# Designing a minibinder against an XRE family transcriptional regulator

The target is a bacterial transcriptional regulator of the XRE family, and the sequence used here may represent a single domain.

Target sequence: MVNERTKVNYKPLWKILIDRDMSKAQIREEASIARSTVFKMVNNEYVAMDVLVRICMAFGCGMDDIVEIERQ

The starting design is a helical minibinder of 77 residues: SETEDEAEDRLFDLVEQQPELAKRLQRAVLRVVRQPGLSQAGKIAEARKIARKLGVDPKIGVAHLKILQDIVAEENQ

Predicted starting complex, target first:
């Protein structure tokens, strides 16, 4: 999948994982999300809102802590 | 298993760090996912061959295959 049309990235989430000494594979268990969803996020694709909410709940953070809107 | 999770993480790192190589791998492996009449073992063997040709660890190729299979299955629901 090419991510040329997305306006988001998940770099803030990857920084949280680094700070907590977690791998991306481990987020699957912590937030109960599929490996295909993690793959989409690494590709900076849009994911369902319920996925984002589950991640926020698992890490005790807000949306701005896991996703960044790309701006010109 | 430990090796599958590690291969997944290395795939995720590849996508993040070398997106053009990851796109080339994805296009080739997706053709294997869509190939009719090929067993899972055959698909794994083909994914490993594709990865090697691109200079990528075969375990990453297999991880990519399994994730793309999940994605295709999810799109058909």

The site is mostly helical. Target Val38, Phe39 and Val42 form a nonpolar patch, accompanied by the positively charged Lys24, Arg28 and Arg35. The binder meets this surface mainly through helices 1 and 4.

All structures and outcomes described here are computed, and none comes from a laboratory measurement. Each trial applies its edits to the best design so far, called the parent, and is compared with it.

## Trial 1: D9F+I67M

The predicted consequence of D9F+I67M is greatly weakened binding. In the parent, binder Asp9 on helix 1 hydrogen-bonds to target Ser23 and the backbone of Lys24 and Ala25, while binder Ile67 on helix 4 rests against target Arg35 and Phe39. Phenylalanine cannot make those hydrogen bonds, a plausible cost, but the variant has no reliable placement to inspect. The parent is kept.

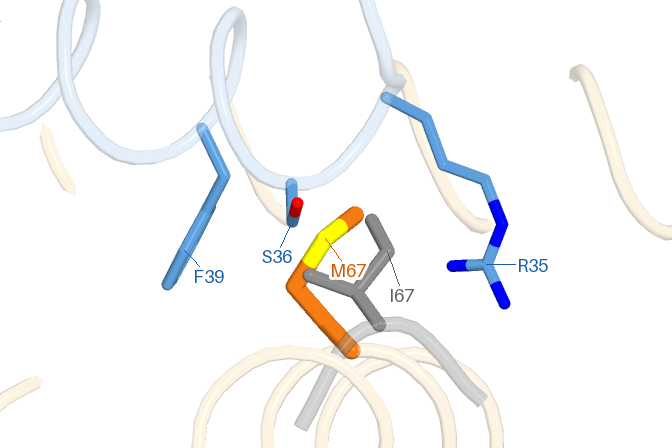
I67M beside target Arg35, Ser36 and Phe39, with the old side chain gray, the new one orange and target residues blue. Each close-up shows one of several predicted models, with close polar atoms joined by dashes; the description keeps to bonds found in a majority of the models.

## Trial 2: E16R+K66Y+I67L

After E16R+K66Y+I67L, the binder is expected to hold the target far more loosely than the parent does. Binder Glu16 on helix 1 forms a salt bridge with target Lys24; arginine instead touches target Trp14 and Val42 and brings a like charge near the lysine. Binder Tyr66 stays peripheral and Leu67 keeps the isoleucine's partners, but Asp9 loses hold of target Ser23 and Ala25. Repulsion may contribute, and the edits are discarded.

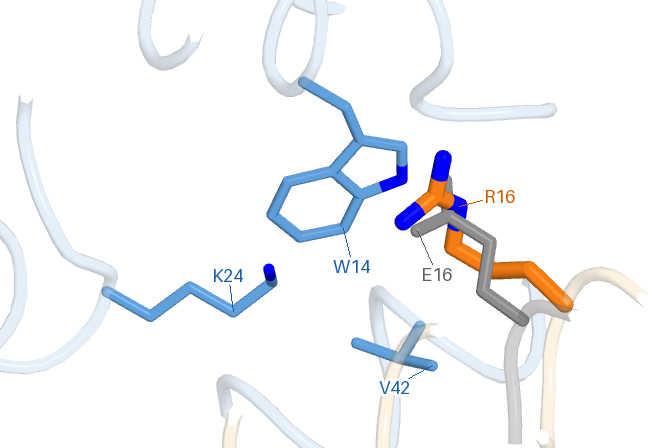
E16R with target Trp14, Lys24 and Val42.

## Trial 3: D5E+F12Y+V15E

The computed change in binding for D5E+F12Y+V15E is a large decrease. On the parent's helix 1, Asp5 pairs with target Arg28, and Phe12 and Val15 cover the nonpolar patch. Burying a hydroxyl and a carboxylate there is probably costly, although the modelled complex is too uncertain to confirm this. The parent stands.

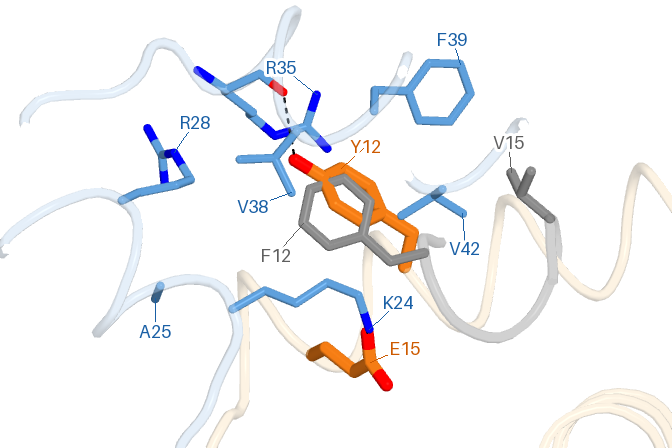
F12Y+V15E with target residues including Lys24, Val38, Phe39 and Val42.

## Trial 4: D9E+D70E

D9E+D70E results in much weaker predicted binding. Both edits preserve charge and add one methylene. Binder Glu9 retains the backbone hydrogen bonds but loses the one to target Ser23. On helix 4, Glu70 keeps the salt bridge to target Arg35 and adds a bond to the target's Ser36 backbone, while binder Ile67 leaves that arginine. Length may therefore matter as well as charge. Neither edit is retained.

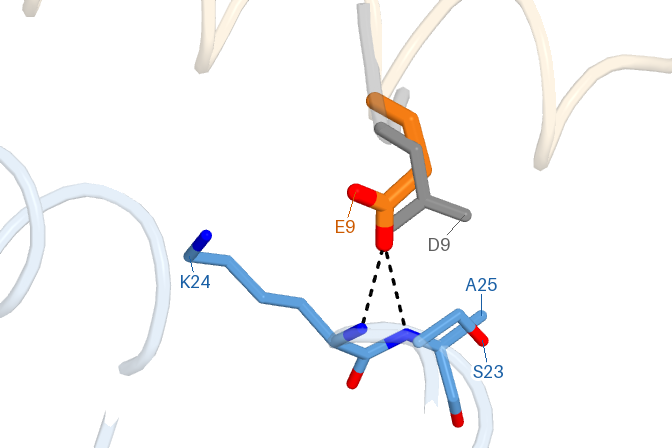
D9E with target Ser23, Lys24 and Ala25.

## Trial 5: F12Q+K23A+D70E

After F12Q+K23A+D70E, the modelled grip on the target is far looser than the parent's. Binder Phe12 ordinarily nestles among target Lys24, Val38, Phe39 and Val42, whereas binder Lys23 on helix 2 has no stable partner. No dependable arrangement emerges. Loss of the aromatic ring is a likely cause, but D70E may share the responsibility, and all three edits are dropped.

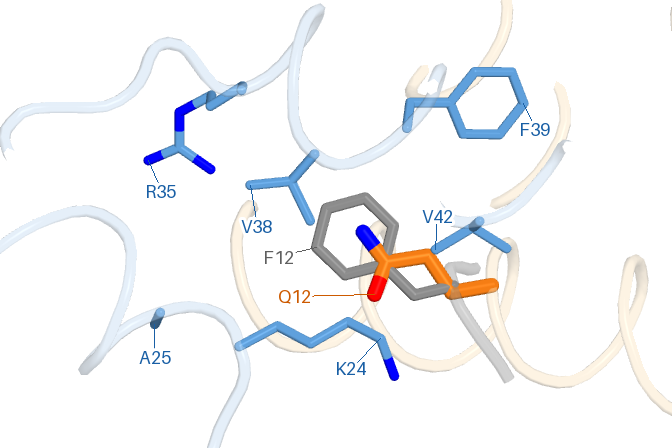
F12Q with target residues including Lys24, Val38, Phe39 and Val42.

## Trial 6: E16Q+Q26R+D70E

For E16Q+Q26R+D70E, predicted binding decreases. Binder Gln16 trades the salt bridge for contact with target Val42. On helix 2, Gln26 bonds to the backbone of target Met1 and leans on Phe39, but arginine only grazes target Phe39 and Asn43. Binder Glu70 keeps its salt bridge, while Leu11 loses contact with target Phe39. Thinner coverage of that ring may explain the decline. The parent remains.

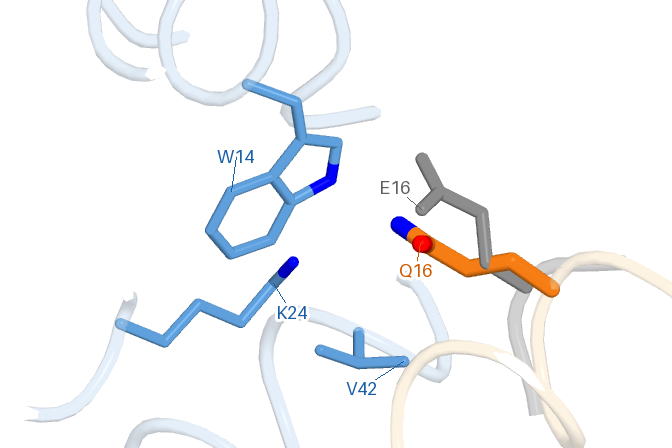
E16Q with target Trp14, Lys24 and Val42.

## Trial 7: D13M+H64Q+I67L

The expected consequence of D13M+H64Q+I67L is sharply weakened binding. Binder Asp13 on helix 1 only skims target Lys24, and methionine finds no lasting contact. On helix 4, Gln64 largely gives up the histidine's packing against target Phe39, while Leu67 keeps its neighbours. The unedited binder Asp9 also loses its hydrogen bonds, suggesting a shift across the interface. The edits are set aside.

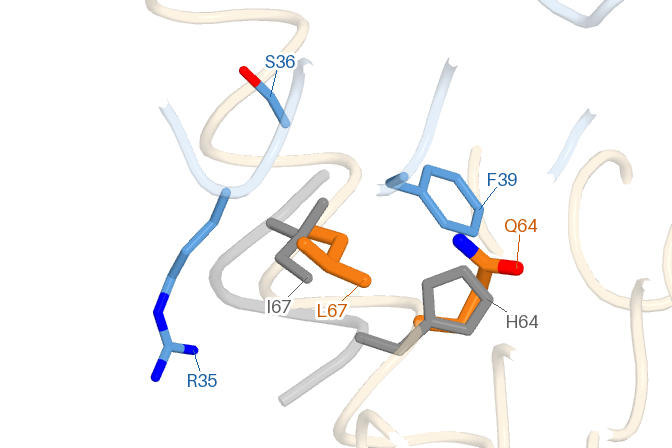
H64Q+I67L with target Arg35, Ser36 and Phe39.

## Trial 8: L11F+I67F

After L11F+I67F, the binder is predicted to hold on much less tightly than the parent. Binder Leu11 and Ile67 approach target Phe39 from helices 1 and 4. Phenylalanines preserve their nonpolar character but are bulkier and may crowd the ring, an inference that cannot be checked without a trustworthy structure. The parent is unchanged.

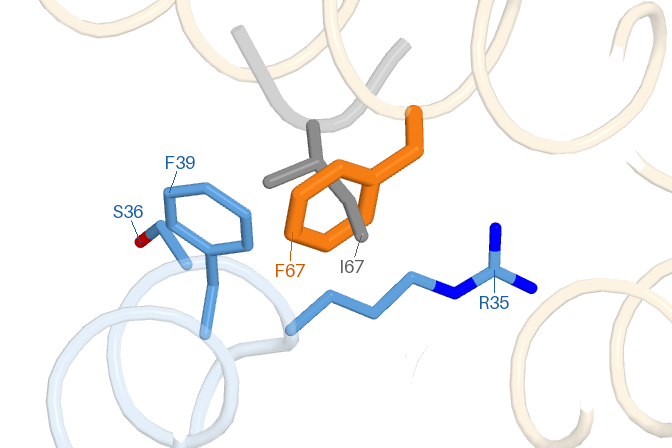
I67F with target Arg35, Ser36 and Phe39.

## Trial 9: D9S+E16M+K23R

The modelled change in binding for D9S+E16M+K23R is a decrease. Binder Ser9 makes none of the aspartate's contacts, Arg23 remains disengaged, and Gln26 slips off target Phe39. Binder Met16 replaces the salt bridge with packing against target Trp14, Lys24 and Val42, which apparently does not offset the losses. The edits are not carried forward.

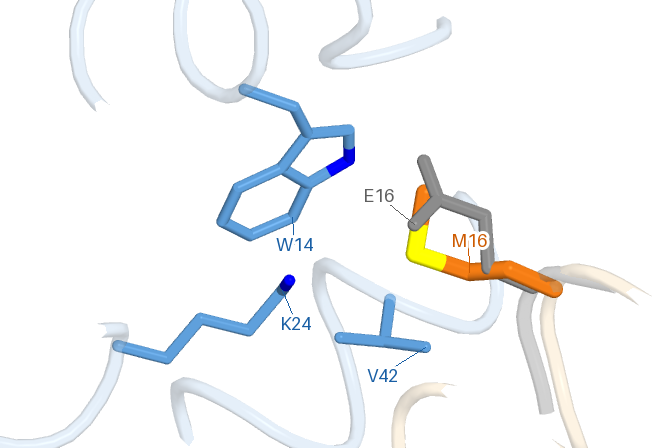
E16M with target Trp14, Lys24 and Val42.

## Trial 10: F12L+E16D+Q26H

F12L+E16D+Q26H greatly weakens computed binding. Binder Leu12 reaches the same target residues as phenylalanine, though with a smaller side chain. The shorter Asp16 scarcely reaches target Lys24, and binder His26 loses the bond to target Met1 and merely brushes Phe39. Binder Asp5 and Asp9 also shed contacts. Several modest losses may add up, and the parent is retained.

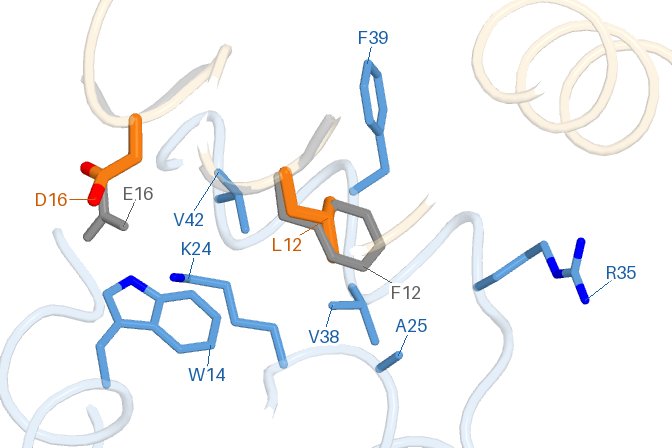
F12L+E16D with target residues including Lys24, Val38, Phe39 and Val42.

## Trial 11: V15I+R27E

After V15I+R27E, the binder is expected to hold the target more tightly than the parent does. Binder Ile15 keeps the valine's contacts with target Phe39 and Val42, though not Asn43. Binder Leu68 now meets target Phe39 as binder Gln26 withdraws from it. Slightly more nonpolar bulk may fit the patch better. Position 27 on helix 2 has no steady contact in either form, but its charge reversal could suit the positive site, so neither edit earns sole credit. This variant becomes the parent.

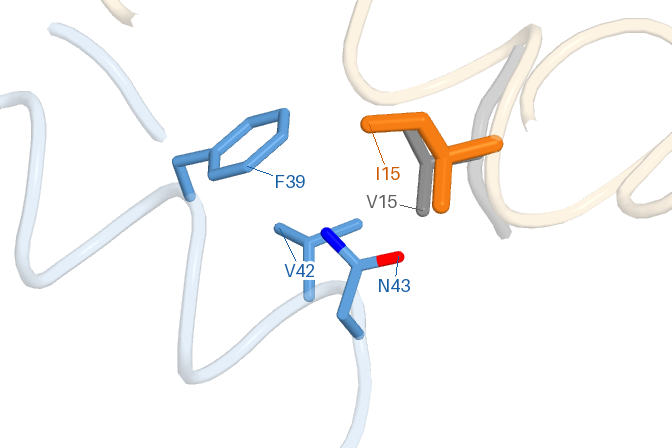
V15I with target Phe39, Val42 and Asn43.

## Trial 12: D9Q+H64F+E74M

For D9Q+H64F+E74M, predicted binding falls steeply. Binder Gln9 loses the aspartate's hydrogen bonds, and Met74 on helix 4 loses the glutamate's bond to target Ser36. Binder Phe64 still lies against target Phe39. Target Arg35 switches from binder Ile67 and Asp70 to Glu4 and Asp5, and binder Glu16 loses its salt bridge. Removing polar anchors from both helices may unsettle the interface. The edits are rejected.

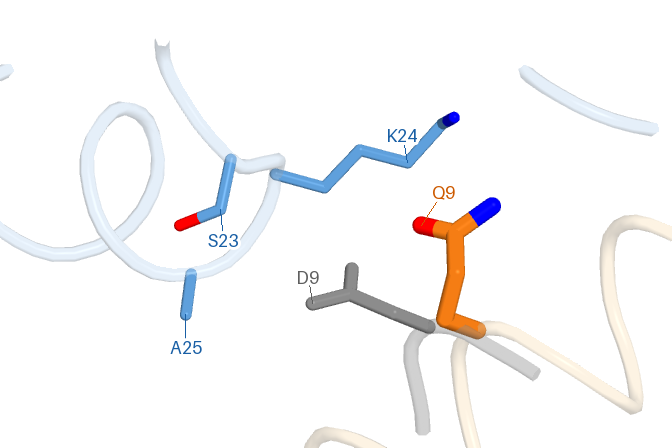
D9Q with target Ser23, Lys24 and Ala25.

## Trial 13: H64R+L68F+D70P

The computed consequence of H64R+L68F+D70P is severely weakened binding. Binder His64 and Leu68 both touch target Phe39 in the parent, and the edits bring charge and bulk there. Proline cannot form the salt bridge to target Arg35 and may distort helix 4. The variant cannot be placed with confidence, so these explanations remain tentative. The parent stays.

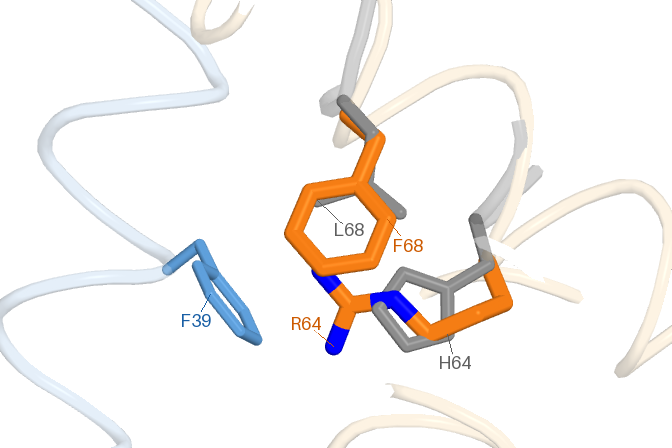
H64R+L68F with target Phe39.

## Trial 14: D5W+E8Y+E74F

After D5W+E8Y+E74F, the predicted hold on the target is far looser than the parent's. Binder Asp5 and Glu8 on helix 1 pair with target Arg28, and binder Glu74 bonds to target Ser36. Exchanging these acids for aromatics probably sacrifices charge complementarity, although no credible binding geometry is available to show it. None of the edits is kept.

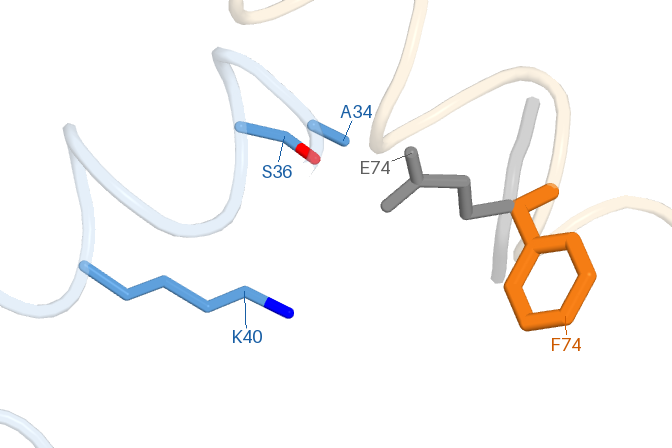
E74F with target Ala34, Ser36 and Lys40, the variant being superimposed on the parent's pose.

## Trial 15: D9L+L11A+D70P

The expected change in binding for D9L+L11A+D70P is a large decrease. Binder Leu9 lacks the aspartate's hydrogen-bonding group, Ala11 offers less surface to target Phe39, and Pro70 puts a helix breaker in place of a partner for target Arg35. Any of these could matter, and the new contacts are unresolved. The parent carries on.

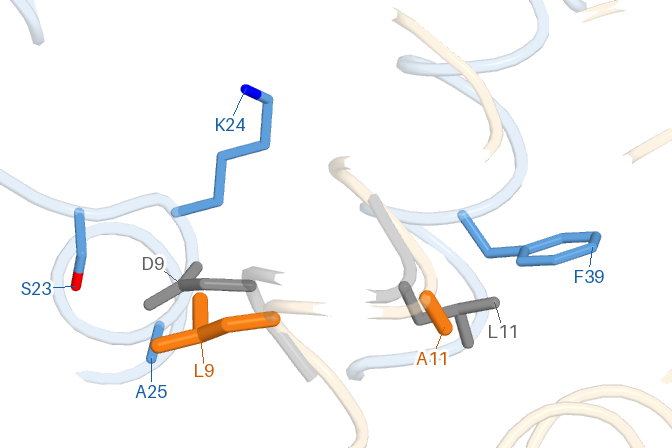
D9L+L11A with target Ser23, Lys24, Ala25 and Phe39.

## Trial 16: E8T+E16Q+H64L

The predicted consequence of E8T+E16Q+H64L is strengthened binding. Binder Thr8 gives up the salt bridge to target Arg28 and rests on Arg35. Binder Glu4 now pairs with target Arg35, and binder Asp9 with target Arg28, while losing its bonds to Ser23 and the Lys24 backbone. Binder Gln16 exchanges the salt bridge to target Lys24 for a hydrogen bond and touches Val42.

Binder Leu64 maintains contact with target Phe39 and may suit the ring better than the more polar histidine. No edit is isolated, however, and E16Q also appears in the unsuccessful trial 6, so its own contribution is unclear. All three edits are adopted.

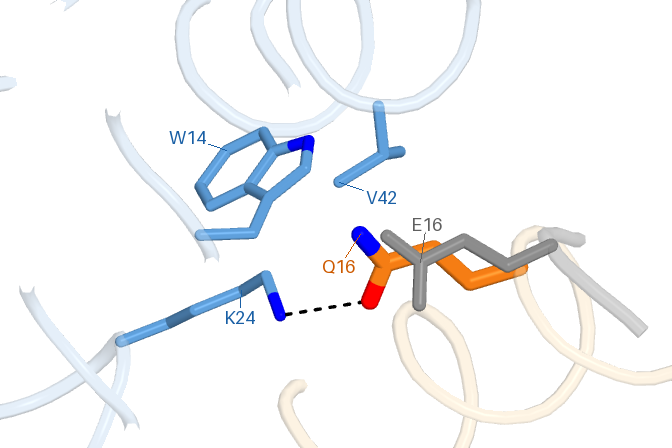
E16Q with target Trp14, Lys24 and Val42.

## The combined edits: E8T+V15I+E16Q+R27E+H64L

The best design overall joins the edits of trials 11 and 16. Its interface is modelled with confidence, and it is predicted to bind far better than the starting design.

Final sequence: SETEDEATDRLFDLIQQQPELAKRLQEAVLRVVRQPGLSQAGKIAEARKIARKLGVDPKIGVALLKILQDIVAEENQ

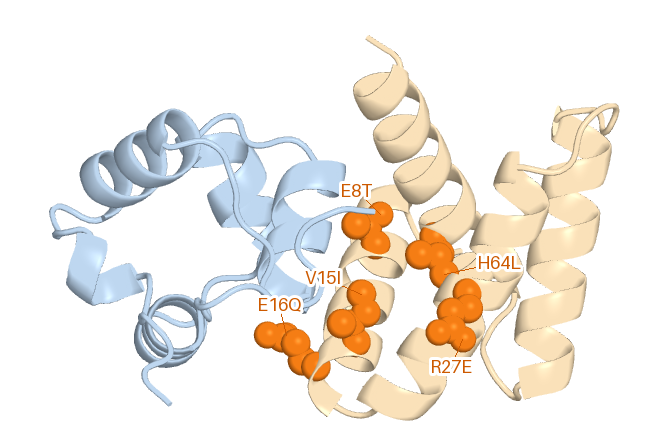
The final complex, with the target pale blue, the binder pale orange and side chains that differ from the start as orange spheres.

## What the target wants from a binder

The predictions favor a fitted nonpolar surface around target Phe39 and Val42. Binder Phe12 and Ile15 supply it from helix 1, while the aliphatic Leu64, Ile67, Leu68 and Ile71 meet the target ring from helix 4, joined by Gln26 from helix 2.

Around this core they favor acids: binder Glu4 facing target Arg35, Asp5 and Asp9 facing target Arg28, and Glu74 facing target Ser36 and Lys40. The short Asp9 also bonds to the target's Ala25 backbone. Not every salt bridge is needed, since neutral threonine and glutamine serve at binder positions 8 and 16.

Every variant replacing binder Asp9, Phe12, Ile67 or Asp70 fares worse, even with conservative substitutions. The predictions also disfavor charge against the nonpolar patch, extra aromatic bulk around target Phe39, a positive residue beside target Lys24 and proline in helix 4. Because the edits always come in groups, these preferences are inferred from combinations.